# Editing a helical minibinder against KhpA

An arginine juts from a helix of KhpA, an RNA-binding protein from Lentisphaera, and brings a positive charge to the edge of a largely hydrophobic site. The structures here are modeled, so every effect on binding is a prediction and none is a measurement.

Target, possibly one domain of the protein: MLSFLKKLFGLESSNAGDFYPQPVGGDEDLVQLVKFMVVRMVDEPEAVQVRGENNDKGFQITVKCNQSDIGKIIGKAGKNIQALRALVSGAGVRGSRRVSVEIED

Starting binder, 67 residues: SDEEDRLVIYYLRNLINRIRDLIERMEEEGFDEEIVEKARENRENLANLRRMIIEKVERERRRRARQ

Structure prediction before any mutation:
């Protein structure tokens, strides 16, 4: 678990080819990253479920949680969900594959 | 865990600092302002998220210490 976190959090080499730091790892690593963030944002972390799936728009990460916590994930003016989206996309939209974060209500 | 909490907070700080440096490079190289502004927005949103997580982690630690 900790070695996985260190890999995700930039202990592997990155370069300026895309001008943006990107999380390393595959699709499942991104799912775990989102889960680590979300459980620290909500009041009921035990209810958090995060899954990923490919669809025609790319890789979609879906977050399920208690209804009362949805607002904490979205954040004021949507700023928290935008931060989560930036995190999985390497803080910007520069990759060839789309990665999205959605909340299942 | 406490160790996972510290790692997440540390990673976010490092990411935010790297984005700041990247934005400075973009400004020096004359990138399209729409692209630069998106990077600034992303940096700000990540910084706010990190602050929220720090506050929640500290609040939980204080709650446990009182028990």
């Amino acid at each position: 678990m900790l070695s996985f976190l260190k890999k995700l959090f930039g202990l592997e080499s990155s370069n300026a080819g895309d001008f943006y730091p990107q999380p390393v790892g595959g699709d499942e690593d991104l799912v775990q990253l989102v889960k680590f963030m979300v459980v620290r944002m909500v009041d009921e972390p035990e209810a958090v479920q995060v899954r990923g799936e490919n669809n025609d728009k790319g890789f979609q990460i879906t977050v399920k949680c208690n209804q009362s916590d949805i607002g904490k994930i979205i954040g004021k003016a949507g700023k928290n969900i935008q931060a989560l989206r930036a995190l999985v996309s390497g803080a910007g939209v520069r990759g060839s594959r789309r990665v999205s974060v959605e909340i299942e209500d | 865990s406490d160790e996972e909490d510290r790692l997440v907070i540390y990673y976010l700080r490092n990411l935010i600092n790297r984005i700041r440096d990247l934005i400075e490079r973009m400004e020096e190289e004359g990138f399209d302002e729409e692209i630069v502004e998106k990077a600034r927005e992303n940096r700000e949103n990540l910084a706010n998220l990190r602050r929220m997580i720090i506050e929640k982690v500290e609040r939980e630690r204080r709650r446990r210490a009182r028990q």

That arginine, target R40, begins in salt bridges with binder E4 and D5. The binder meets the target with two helices, and each round edits the working design, the best so far.

Round 1. L12K replaces a first-helix leucine that rests on target M37. By the model, the variant is much less likely to bind. No reliable pose emerges, probably because lysine brings a charge to a spot suited to hydrocarbon.

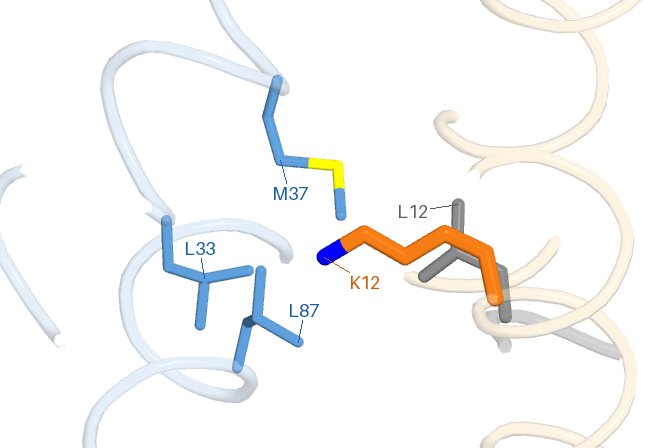
L12K laid onto the earlier pose near target L33, M37 and L87, with the old side chain gray, the new one orange and target residues blue. These views use one predicted model apiece and draw its polar contacts as dashes; only those that persist from model to model count as bonds in the text.

Round 2. Y11R+L46I changes a first-helix tyrosine touching target F9 and a second-helix leucine touching target A83 and L87. The predicted chance of binding falls sharply, and the binder has no settled position. Trading an aromatic ring for a charge may be costly, as may isoleucine's branching near the backbone.

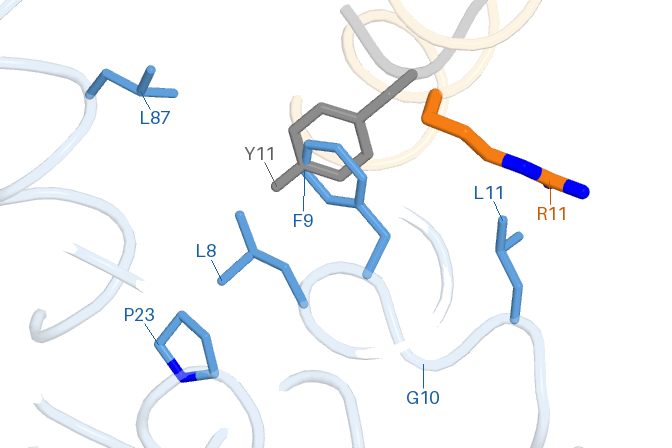
Y11R with target L8, F9, L11 and L87.

Round 3. E41D+L49E alters two second-helix residues: E41 has no lasting contact, while L49 lies against target M41 and A83. The model finds this pair far less likely to bind and cannot place it with confidence. A carboxylate on that nonpolar patch is the likelier cause, though neither edit is tested alone.

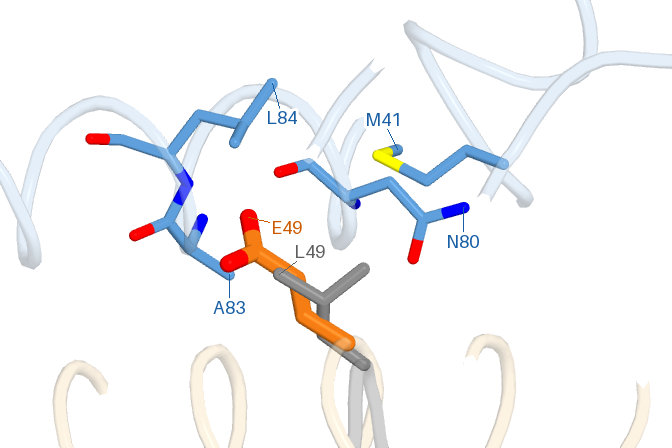
L49E laid onto the earlier pose near target M41, N80, A83 and L84.

Round 4. V8S+R18V edits the first helix, where V8 sits against target F9, M37 and R40, and R18 grazes target P21. Binding becomes much less likely in the model, with no dependable pose. Serine's hydroxyl may be poorly accommodated among nonpolar neighbors, and valine has little of arginine's reach.

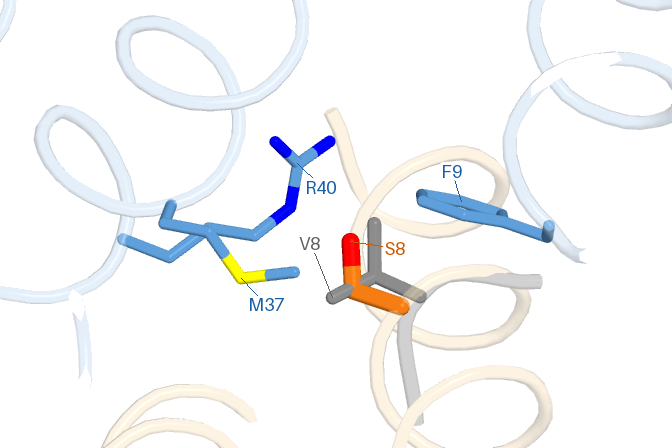
V8S laid onto the earlier pose near target F9, M37 and R40.

Round 5. E4Q+N45V affects both helices. E4 touches target L5 and pairs with R40, while N45 contacts target K79 and A83 and hydrogen-bonds to Q82. The result is far less likely to bind, by the model, and its placement is uncertain. Glutamine cannot form the salt bridge, nor valine the side-chain hydrogen bond, so either loss could matter.

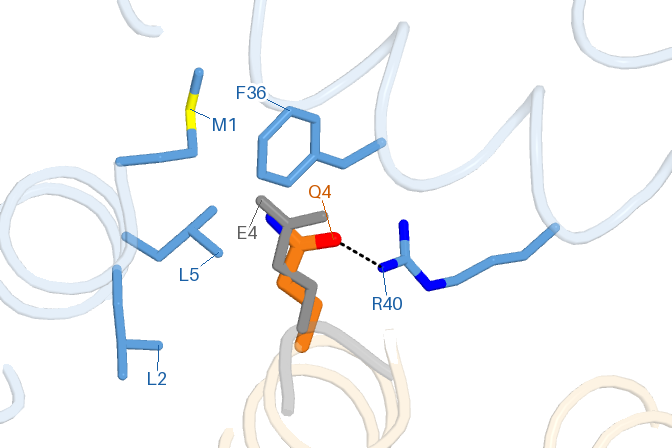
E4Q with target L2, L5, F36 and R40.

Round 6. E60D shortens a second-helix acid that has no regular contact with the target. The model rates it more likely to bind, and it becomes the working design. D60 also stays clear of the target, while binder E3 leaves target L2 and binder K56 loses its salt bridge to target D43. These contacts do not explain the gain.

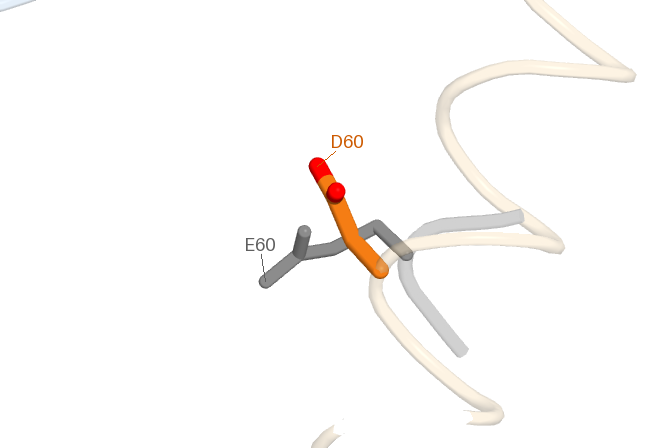
E60D, with no target residue near enough to draw.

Round 7. Y11H+L46D replaces the tyrosine on target F9 and the leucine on target A83. This variant is predicted to be much less likely to bind, and no credible complex forms. Histidine is smaller and more polar than tyrosine, and aspartate puts a charge against a methyl group. Both plausibly spoil hydrophobic packing.

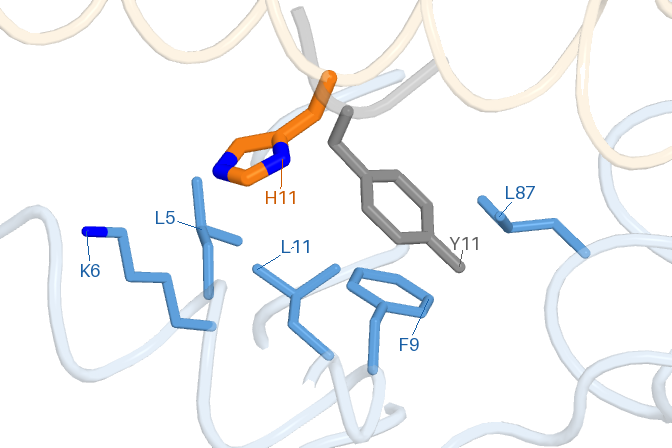
Y11H laid onto the earlier pose near target L5, F9, L11 and L87.

Round 8. F31V+N42V changes a loop phenylalanine with no persistent target contact and a second-helix asparagine beside target A86. The modeled likelihood of binding drops steeply. V42 still meets A86 and V31 remains off the interface, but the pose moves and binder K56 no longer packs against target V42. The smaller loop residue or the branched valine in the helix may disturb the binder's own shape.

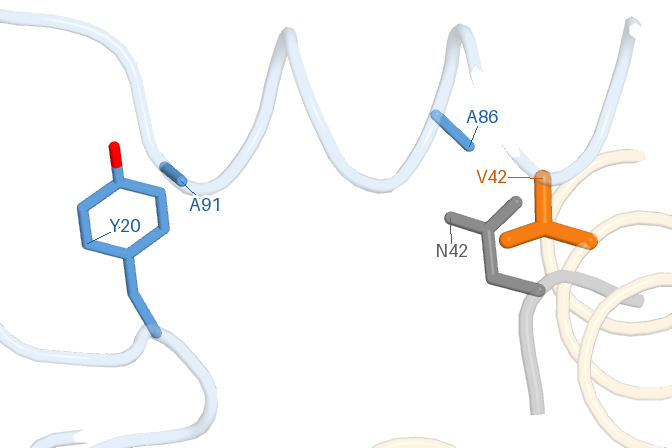
N42V with target Y20, A86 and A91.

Round 9. I19M swaps a first-helix isoleucine that touches target A91. By the model, binding is about as likely as before, and the edit is not kept. M19 holds no steady contact. In a shifted pose, binder L49 gains target M37 and L84, and binder I53 gains M37 as binder V8 loses it. The changes may roughly cancel.

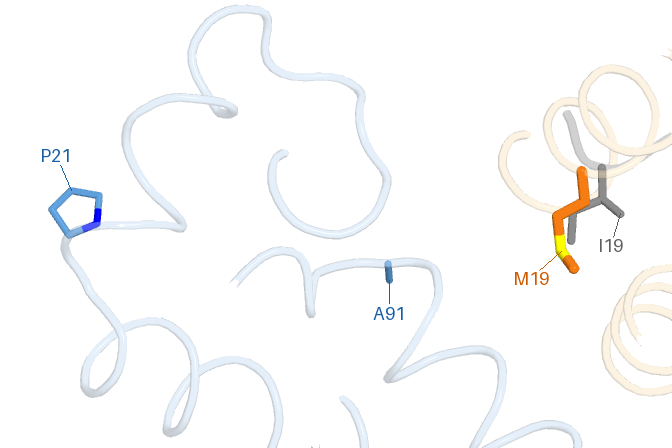
I19M with target P21 and A91.

Round 10. L46F enlarges the second-helix leucine on target A83. The predicted chance of binding is essentially unchanged, so leucine stays. F46 spans target A83, A86 and L87, while binder N42 loses A86 and binder L49 loses A83. Elsewhere, binder R18 hydrogen-bonds to the backbone of target E12, and binder M52 reaches target K72. The ring seems to fit largely by taking over its neighbors' contacts.

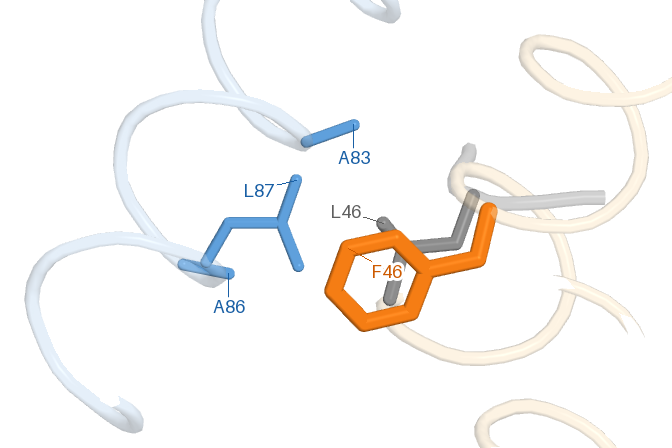
L46F with target A83, A86 and L87.

Round 11. E4N+L12M replaces the glutamate that now touches target F36 and pairs with R40, along with the leucine on target M37. The model makes binding far less likely and offers no trustworthy pose. Losing the charge, as in round 5, could account for this, although methionine may also fit less well than leucine.

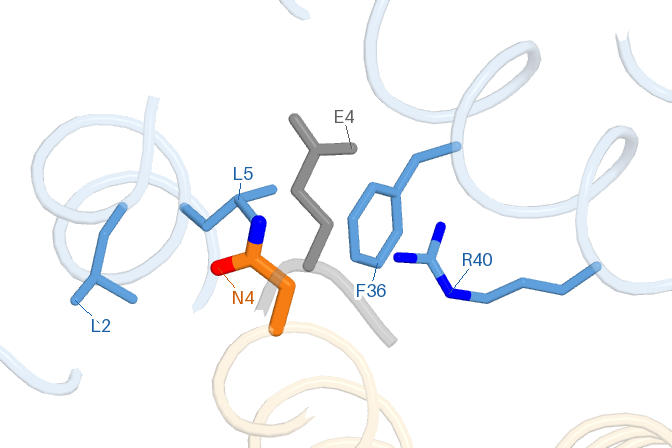
E4N with target L2, L5, F36 and R40.

Round 12. E44A+I53T edits the second helix, where E44 makes no sustained contact and I53 leans on target R40. The pair is much less likely to bind, by the model, and docks unconvincingly. Isoleucine probably covers the hydrocarbon stem of the arginine, a job less suited to small, polar threonine, though E44A may contribute.

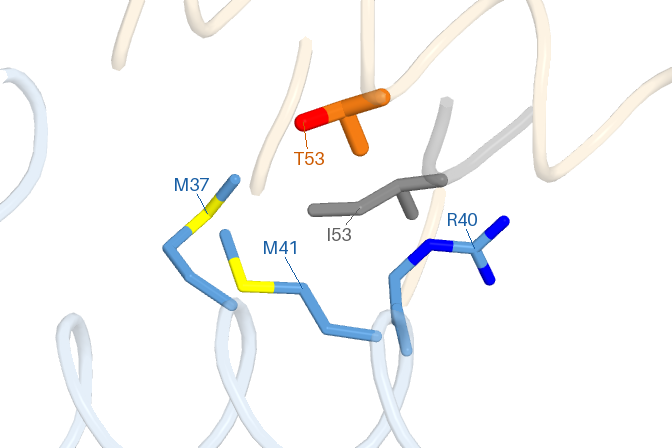
I53T with target M37, R40 and M41.

Round 13. L7F+I53D changes a first-helix leucine on target L2 and L5, together with the isoleucine on R40. Predicted binding becomes far less likely, with no well-defined pose. An acid near arginine might seem attractive, but this result and round 12 suggest that position 53 needs nonpolar bulk. The rigid ring at position 7 could also be at fault.

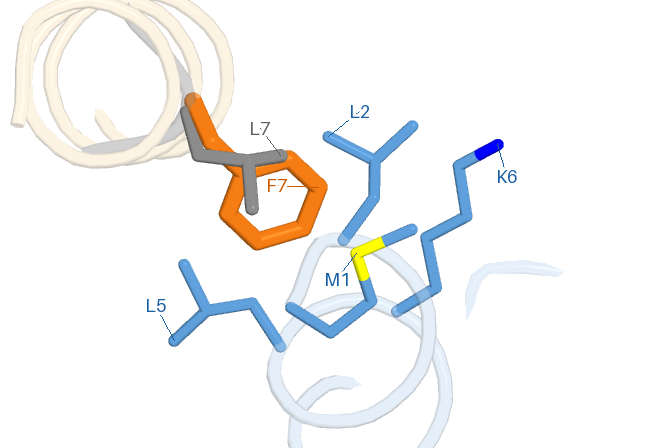
L7F laid onto the earlier pose near target M1, L2, L5 and K6.

Round 14. E3L+L7M edits the start of the first helix, where E3 now lacks a stable contact and L7 touches target L2 and L5. The variant is more likely to bind, by the model, and both edits enter the working design. L3 stays free, while M7 meets target L5 and F9. As the pose adjusts, binder Y11 gains target L33, binder L15 gains target L87, and binder K56 loses packing with target V42. Flexible methionine may help the helix settle, but the credit belongs to the pair.

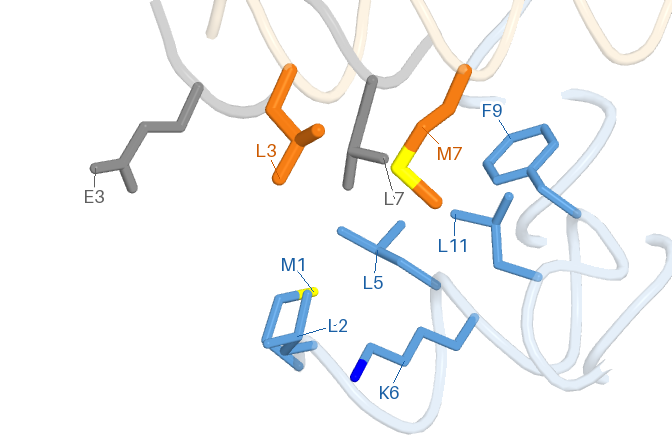
E3L+L7M with target L2, L5, K6 and F9.

Round 15. N42A+V57A trims two second-helix residues, the asparagine on target A86 and a valine with no consistent target contact. In the model this binder is much less likely to bind and finds no firm placement. With round 8, this hints that N42 matters, although it is never edited alone and its contact offers little explanation.

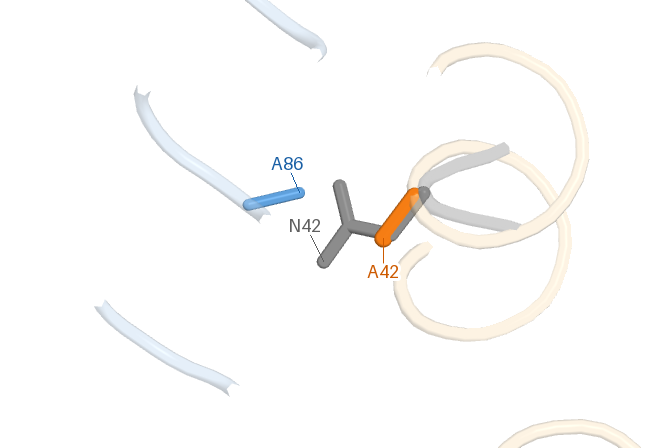
N42A laid onto the earlier pose near target A86.

Round 16. E4L+R13K replaces the glutamate paired with target R40 and a first-helix arginine that has no steady partner on the target. The model judges the variant less likely to bind. L4 only brushes R40, and K13 makes no lasting contact. Every neutral replacement of E4 has accompanied a decline, which points to the salt bridge, though each came with a second edit.

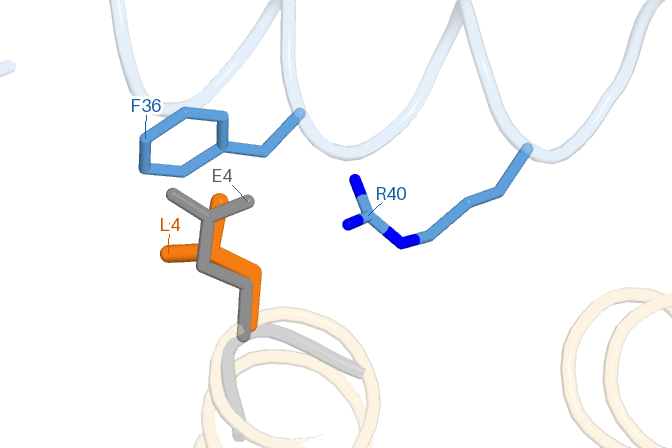
E4L with target F36 and R40, the old binder laid onto the new pose.

Round 17. V8A+E41R changes the valine against target F9, M37 and R40, and the second-helix glutamate that lies off the interface. Binding is more likely, by the model, and both edits are kept. A8 touches target F36 and M37, while R41 has no regular contact. Binder E4 gains target F36 and binder Y10 gains target F9 and F19, as binder L46 loses target A83. Alanine is small yet, unlike serine, nonpolar, and may let the helix sit closer. Its effect cannot be separated from that of E41R.

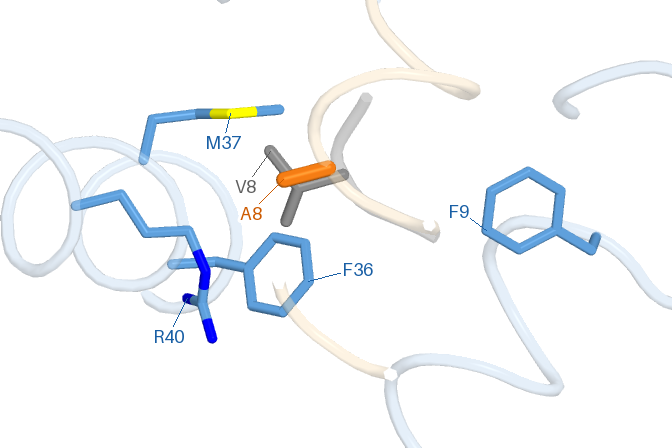
V8A with target F9, F36, M37 and R40.

The best design overall carries E3L+L7M+V8A+E41R+E60D. By the model it is far more likely to bind than the starting design, and its interface is predicted with confidence.

Final binder: SDLEDRMAIYYLRNLINRIRDLIERMEEEGFDEEIVEKARRNRENLANLRRMIIEKVERDRRRRARQ

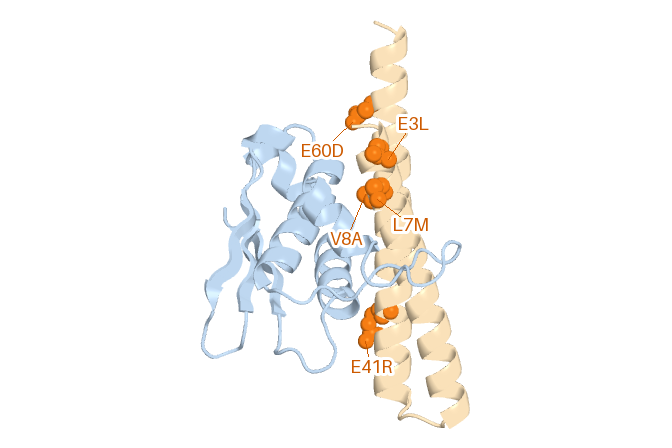
The final complex, with the target pale blue, the binder pale orange and the side chains that differ from the start as orange spheres.

The predictions favor a binder that meets target R40 in two ways, with acids at binder positions 4 and 5 for its charge and isoleucine at 53 for its stem. Along the first helix, they favor flexible methionine at 7 against target L5 and F9, small nonpolar alanine at 8 against target F36 and M37, and leucine at 12 against M37. Binder Y11 supplies a broad aromatic contact with target L8, F9, P21, L33, M37 and L87, while binder Y10 and R18 hydrogen-bond to the backbone of the target's loop at F19 and P21.

On the second helix, the modeled site suits leucine or phenylalanine at binder position 46 near target A86 and L87, leucine at 49 against target M41 and A83, and the original asparagines at 42 and 45. The predictions disfavor neutralizing binder E4, a charge at binder positions 11, 12, 46, 49 or 53, and small polar side chains at 8 or 53. Only the penalty for lysine at 12 is shown by a single edit, so the rest of these cautions are inferences from pairs.